Substitutions in a minibinder against peptidyl-tRNA hydrolase

The target is peptidyl-tRNA hydrolase from Metschnikowiaceae: MSNTIIFFSVGNPGPMNRHSVGHLILKHLIEAFGASQLVKKGKYSFTKLENVFFVKSNSYMNESGASLKTFLSTERVSNSTIVILYDDFELNFPKVRIQNFKKNESHNGIKSVQKALLSLPNTVYKLGVGIGPKPQGASKDTMAAFVLADFTLAQKQSMVEALHATEEYASAIIDKDGEIGDCNKLNSRISKVLEA

The starting design is a 90-residue minibinder: LPEVDYGAEELTQEEMERILSELVELSPEEQERFFEEFLERNADLAVALFFWLMDAAADEETTEEEFQLIAQVIRSFFAAFVRWKKRQRQ

Computed backbone of the complex, before any changes:
């Protein structure tokens, strides 16, 4: 019996700002794995391929956790591996890594998910595309503008590399039936695959 | 294979629509060859088309059948992109 795997994207509306990167990852995975088109269900949209759910939050970033909880209850999904797709401003663009959740998360979408899943038995990871480095000494307003700015044409080529890397992570996770194990070990393995 | 003005700074909406309509009639292998040449000739323009394709696939008006055709073109782009990047690393 295959375990349930959920790729859940957080992000704000808009196709090419840094806070929409999570949604961009999800779109790529759906296309790469040949899943059907997303179907809108209010606070979330989703499609299913075998034991894998591809789920998009339709809420504001800071309400992403509520969308995920609503998906789990409405679609009656329990006992699953959940991989949150997001923009990682603590990682340099265009790197990709998988991580366990930290005790004190700074990303509003990740914080929202962390809070929402506190009482649930699901195993949760985050798969991030680096959007750093952050502007040095940036004010709150400068940081907001940074994360909402569209990528330049020059940056989009590097984003394509990052999307390809996310496909390798997703393939490895699916091949192991959602068993991720040590994140550092998986990060090292995918790094070697991408270099080959 | 679709014609592209590789010297242009941008593709127009009409050009992107024509390129897509022609690509969906081709085999995946032919699609890959098209993108390999496009990437070699003007990678920035090829990547711009790729993001346009992603938006087209996500359009609310796109049917499931159209989505699957666009998704195949996108997969062909990635296959070509991986080979193109590999050649650049030597």
């Amino acid at each position: 019996m295959s375990n349930t795997i959920i790729f859940f994207s957080v992000g704000n509306p808009g196709p090419m700002n840094r806070h929409s990167v999570g949604h961009l990852i999800l779109k790529h995975l759906i296309e790469a794995f040949g899943a059907s088109q997303l179907v809108k269900k209010g606070k979330y949209s989703f499609t299913k391929l075998e034991n894998v759910f591809f789920v998009k939050s339709n809420s504001y970033m800071n309400e992403s956790g509520a969308s995920l909880k609503t998906f789990l209850s409405t679609e009656r999904v329990s006992n699953s591996t959940i991989v949150i797709l997001y923009d990682d401003f603590e990682l340099n663009f265009p790197k990709v890594r998988i991580q366990n959740f930290k005790k004190n998360e700074s990303h509003n979408g990740i914080k929202s998910v962390q809070k929402a899943l506190l009482s649930l038995p699901n195993t949760v990871y985050k798969l991030g595309v680096g959007i750093g480095p952050k502007p040095q000494g940036a004010s709150k307003d400068t940081m907001a503008a940074f994360v909402l700015a569209d990528f330049t044409l020059a940056q989009k080529q590097s984003m394509v590399e990052a999307l390809h890397a996310t496909e390798e992570y997703a393939s490895a996770i699916i091949d192991k039936d959602g068993e991720i194990g040590d994140c550092n070990k998986l990060n090292s393995r995918i790094s070697k695959v991408l270099e080959a | 294979l679709p014609e592209v003005d590789y010297g242009a700074e941008e593709l127009t909406q009409e050009e992107m629509e024509r390129i897509l309509s022609e690509l969906v009639e081709l085999s995946p292998e032919e699609q890959e060859r098209f993108f390999e040449e496009f990437l070699e000739r003007n990678a920035d323009l090829a990547v711009a088309l790729f993001f346009w394709l992603m938006d087209a696939a996500a359009d609310e008006e796109t049917t499931e059948e159209e989505f699957q055709l666009i998704a195949q073109v996108i997969r062909s782009f990635f296959a070509a992109f991986v080979r193109w990047k590999k050649r650049q690393r030597q």

The site comprises two helical stretches of the target, L24 to A32 and L153 to E167, bordered by M16, the G34 to Q37 loop and the end of the chain. The binder covers it with helices 3 and 4 and the loop between them. Every structure and outcome here is computed, and none comes from a binding measurement. Substitutions are always in the binder, and each mutant is built on and compared with the incumbent, the best design so far.

F67N+I74A+F78Y alters helix 4, where F67 rests on target I30, E31 and Q37, I74 grazes E31, and F78 covers H28, V160, L163 and H164. The mutant ranks far worse. N67 only brushes Q37, A74 stays marginal, and Y78 hydrogen-bonds to H28 but leaves H164. Lost nonpolar packing may be responsible, though the three effects cannot be separated.

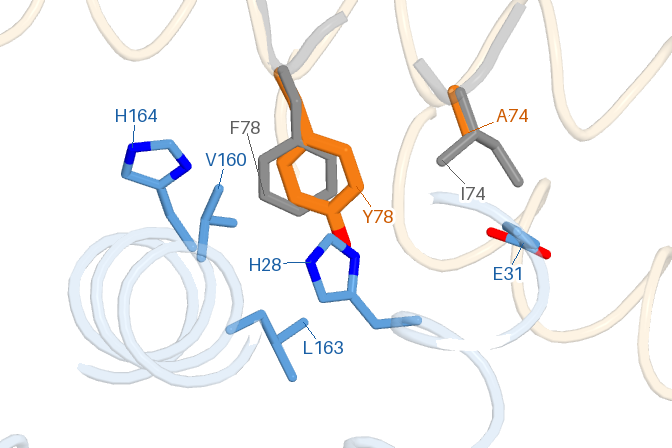
F78Y and I74A are shown with old side chains in gray, new ones in orange, and target H28, E31, V160, L163 and H164 in blue. These views use one predicted model apiece and draw its polar contacts as dashes; the discussion ignores those that don't recur across predictions.

M54->T shortens a helix 3 residue lying against target K27 and H28. The modelled interaction gets stronger, and this becomes the incumbent. T54 keeps K27 and gives up H28, so the contacts do not explain the gain.

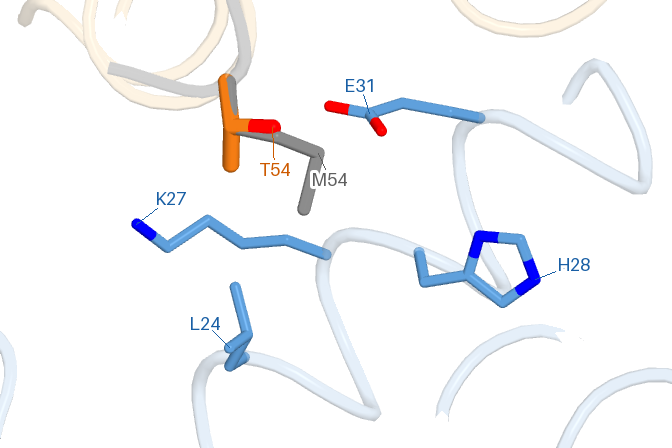
M54->T appears beside target L24, K27, H28 and E31.

V47->I+E64->L changes a helix 3 valine that touches target K156, Q157 and V160, and a helix 4 glutamate that meets S36 and hydrogen-bonds to the Q37 backbone. The pair is computed to be very unfavorable. The model cannot place this binder reliably. Leucine has no side-chain hydrogen bond to offer and isoleucine might crowd its neighbors, but either explanation is tentative.

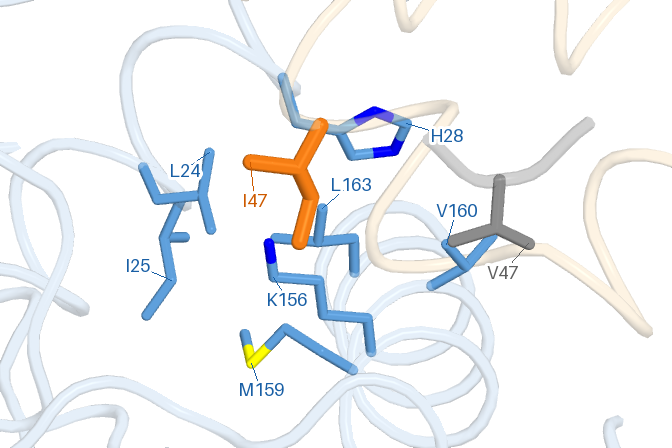
V47->I is laid onto the earlier design's pose, near target K156, M159 and V160.

A58->D+F67->T replaces a helix 3 alanine next to target K27 and the ring spanning target I30, E31, S36 and Q37. This mutant ranks better, and both substitutions carry forward. D58 stays against K27, while T67 retreats to Q37 and hydrogen-bonds to it. An acid beside lysine plausibly helps, as may the new bond, but neither is tested alone.

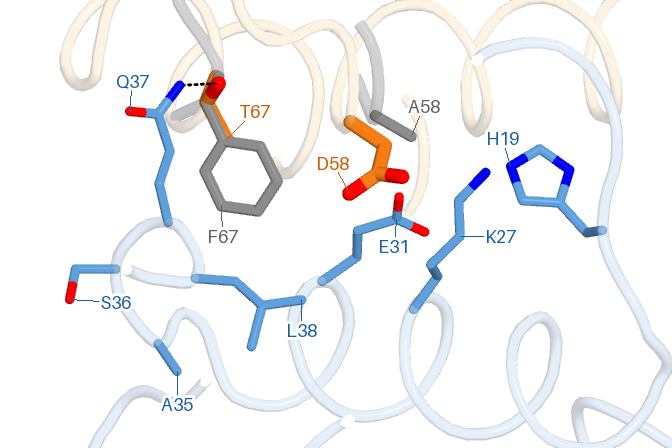
A58->D and F67->T are drawn with target K27, E31, S36 and Q37.

F77->Y adds a hydroxyl to a helix 4 ring touching target V160. By the model, the result is less likely to bind. Y77 still meets V160; elsewhere binder K85 loses its packing against E161 and binder K86 bonds to the A196 backbone. The hydroxyl finds no target partner and may be costly to shield from water.

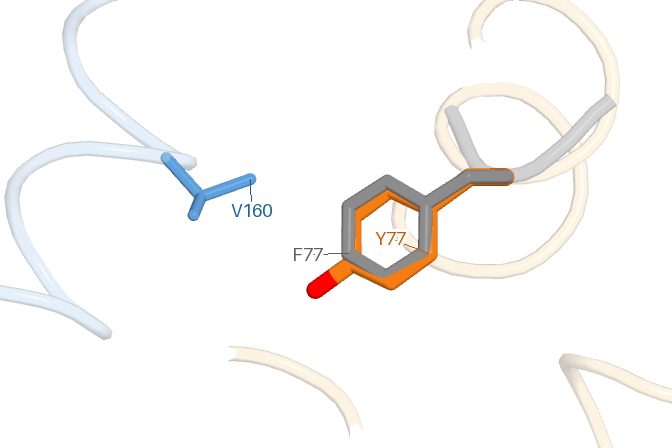
F77->Y is shown against target V160.

A43->G+F81->H changes a helix 3 alanine at the fringe of target Q157 and a helix 4 ring over V160 and E161. It ranks worse. The G43 backbone bonds to Q157, but H81 retains only V160, and binder F51 slips off that valine. A more polar ring or glycine's loosening of the helix could be the cause.

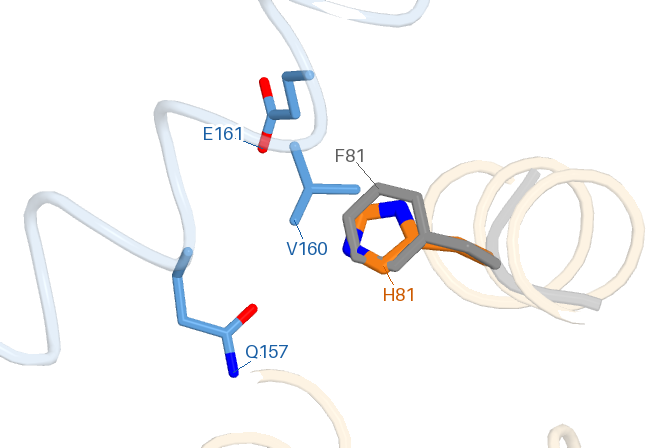
F81->H appears with target Q157, V160 and E161.

E64->T shortens the glutamate that lies along target S36 and Q37 and bonds to the Q37 backbone. The modelled interaction gets much weaker. T64 has no lasting target contact, and binder Q68 loses its bond to the A35 backbone, although the backbones of binder A57 and D59 pick up Q37. Threonine probably lacks the reach to hold this loop.

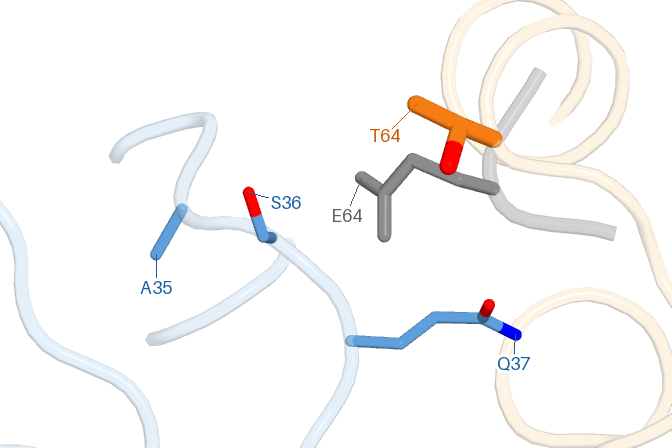
E64->T is drawn beside target A35, S36 and Q37.

E64->N puts an amide in place of the same glutamate at target S36 and Q37. This is computed to be unfavorable. N64 keeps S36 and hydrogen-bonds with Q37, while binder D44 loses target L153. Retaining the loop bonds may explain why it costs less than threonine, with glutamate's length or charge still preferred.

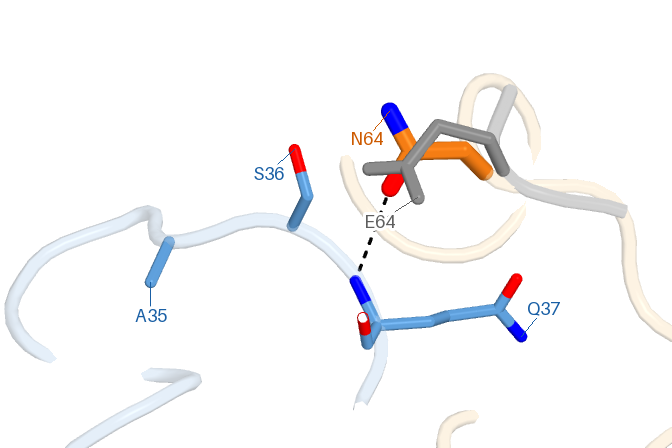
E64->N is shown with target A35, S36 and Q37.

I74->H exchanges a helix 4 aliphatic side chain resting on target E31 for a polar ring. The mutant ranks far worse. H74 touches and hydrogen-bonds to both H28 and E31, so the contacts alone give no warning. Burying histidine may cost more than those bonds repay.

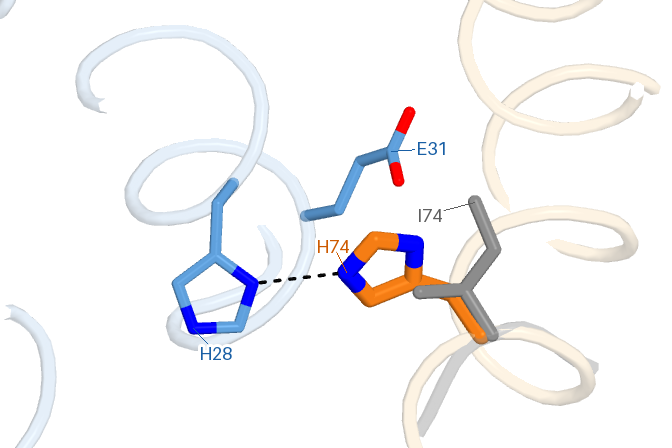
I74->H appears next to target H28 and E31.

Q68->R+F81->E introduces charges in helix 4, where Q68 bonds to the target A35 backbone and F81 covers V160 and E161. The model finds this mutant much less likely to bind and gives it no dependable placement. A carboxylate is presumably a poor match for V160, though arginine could also disturb the loop contact.

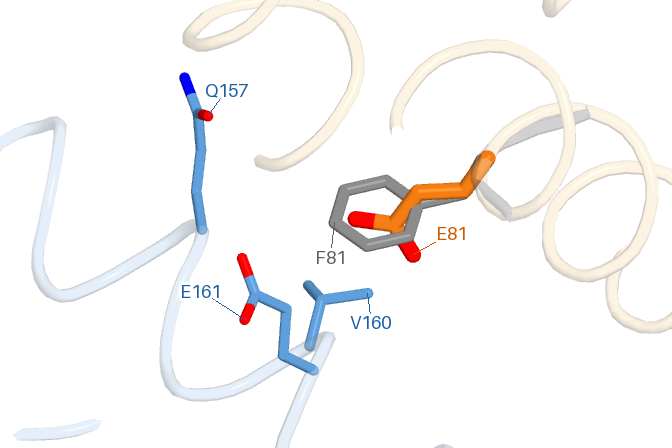
F81->E is overlaid on the earlier design's pose, with target Q157, V160 and E161.

R75->N+F78->Y alters a helix 4 arginine that bonds to the target E31 backbone and leans on A32, along with the ring against H28, V160, L163 and H164. The combination is computed to be strongly unfavorable. N75 hardly reaches E31 or A32, Y78 keeps the ring's partners, and binder F77 and K85 lose packing. The missing arginine bond is a likely cause, but both mutants containing Y78 fare badly.

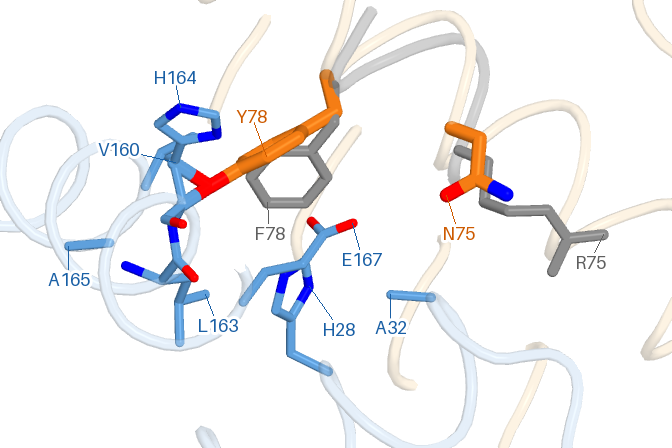
R75->N and F78->Y are drawn among target H28, A32, V160, L163 and H164.

F51->Y extends a helix 3 ring seated on target L24, M159 and V160. The ranking is essentially unchanged, and the incumbent stays. Y51 trades M159 for M16 and K156 and bonds to the K156 backbone. Finding a partner may just offset the cost of burying its hydroxyl.

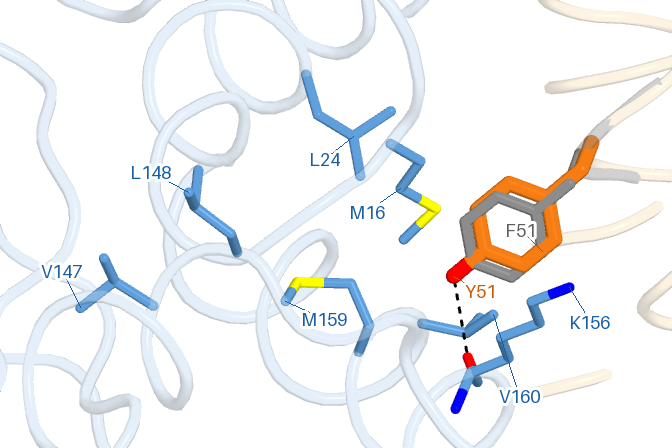
F51->Y is shown with target M16, L24, K156, M159 and V160.

T54->M+T67->F+F78->M restores two starting residues and swaps a ring for a flexible chain. In the incumbent, T54 only skims target L24, K27 and E31, T67 bonds to Q37, and F78 meets H28, V160, L163 and H164. The mutant ranks better and takes over. M54 lies against L24, K27, H28 and E31, F67 regains its broad footprint, and M78 keeps V160 and H164. Binder E64 adds bonds to S36 and Q37, while binder D55 loses a salt bridge to K27 and F77 leaves V160. Since the threonines arrived in improved mutants, their value probably depends on context: a slimmer residue at 78 may let the larger ones settle, though no mutant isolates this.

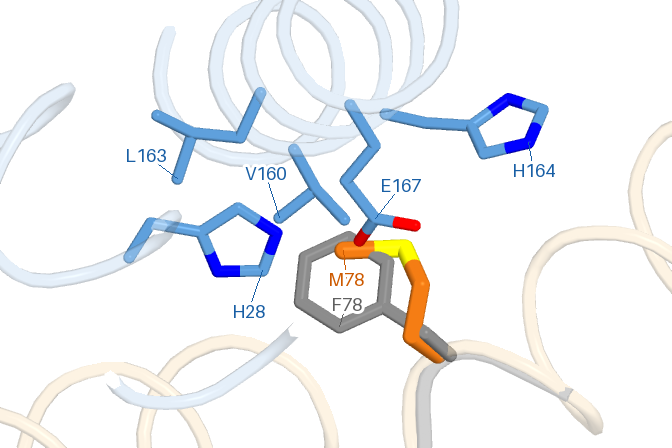
F78->M appears amid target H28, V160, L163, H164 and E167.

M54->Y+R75->L+V82->T changes the methionine on target L24, K27, H28 and E31, the arginine bonded to the E31 backbone, and a helix 4 valine against H164. The modelled interaction weakens sharply. Y54 adds L163 and a bond to H28, but L75 keeps only A32, T82 scarcely meets H164, and binder I74 leaves E31. The lost backbone bond or crowding by tyrosine could account for it.

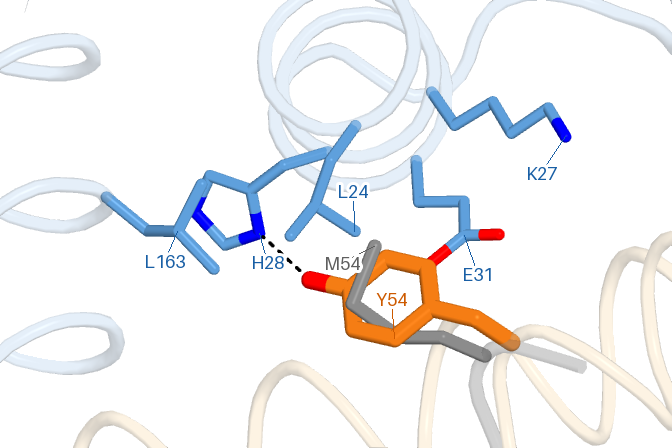
M54->Y is drawn with target L24, K27, H28, E31 and L163.

R75->L+V82->Y+W84->S replaces helix 4 residues that contact target E31 and A32, H164, and Q157 respectively. It ranks far worse. L75 again lacks the backbone bond, Y82 stays on H164, and S84 makes no stable contact. The binder shifts, and its M54 loses target L24. Removing either arginine or tryptophan may free the helix to move.

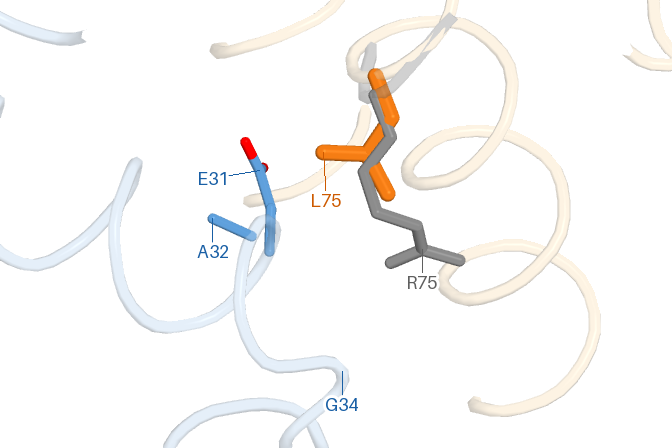
R75->L is shown near target E31, A32 and G34.

The best design overall is the one produced by T54->M+T67->F+F78->M. It differs from the start only by A58->D+F78->M, ranks far better than the start, and has a confidently predicted interface: LPEVDYGAEELTQEEMERILSELVELSPEEQERFFEEFLERNADLAVALFFWLMDAADDEETTEEEFQLIAQVIRSFMAAFVRWKKRQRQ

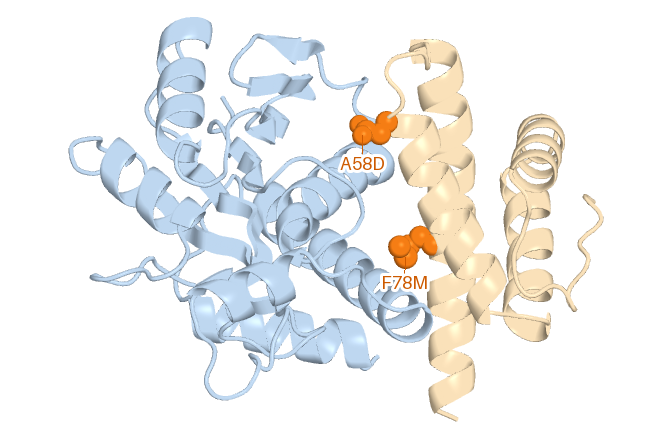
The final complex shows the target in pale blue and the binder in pale orange, with orange spheres for side chains that differ from the start.

The predictions favor a nonpolar core over target L24, M159, V160 and L163, supplied by binder V47, F50, F51, M54, M78 and F81, with I74, V82 and W84 alongside. Tyrosine is tolerated at 51. Threonine can serve at 54 and 67 with F78, but the preferred combination is M54, F67 and M78.

Around that core, the model favors long polar side chains that reach the target backbone: binder E64 to Q37, Q68 to A35 and R75 to E31. Of these, only E64 is tested alone. Complementary charges finish the rim, with binder D58 facing K27 and binder K85 facing E161. The predictions argue against shortening E64, histidine at 74 and tyrosine at 77, and, less certainly, against replacing R75, tyrosine at 78 or polar residues at 81. An added hydrogen bond does not by itself make a better predicted binder.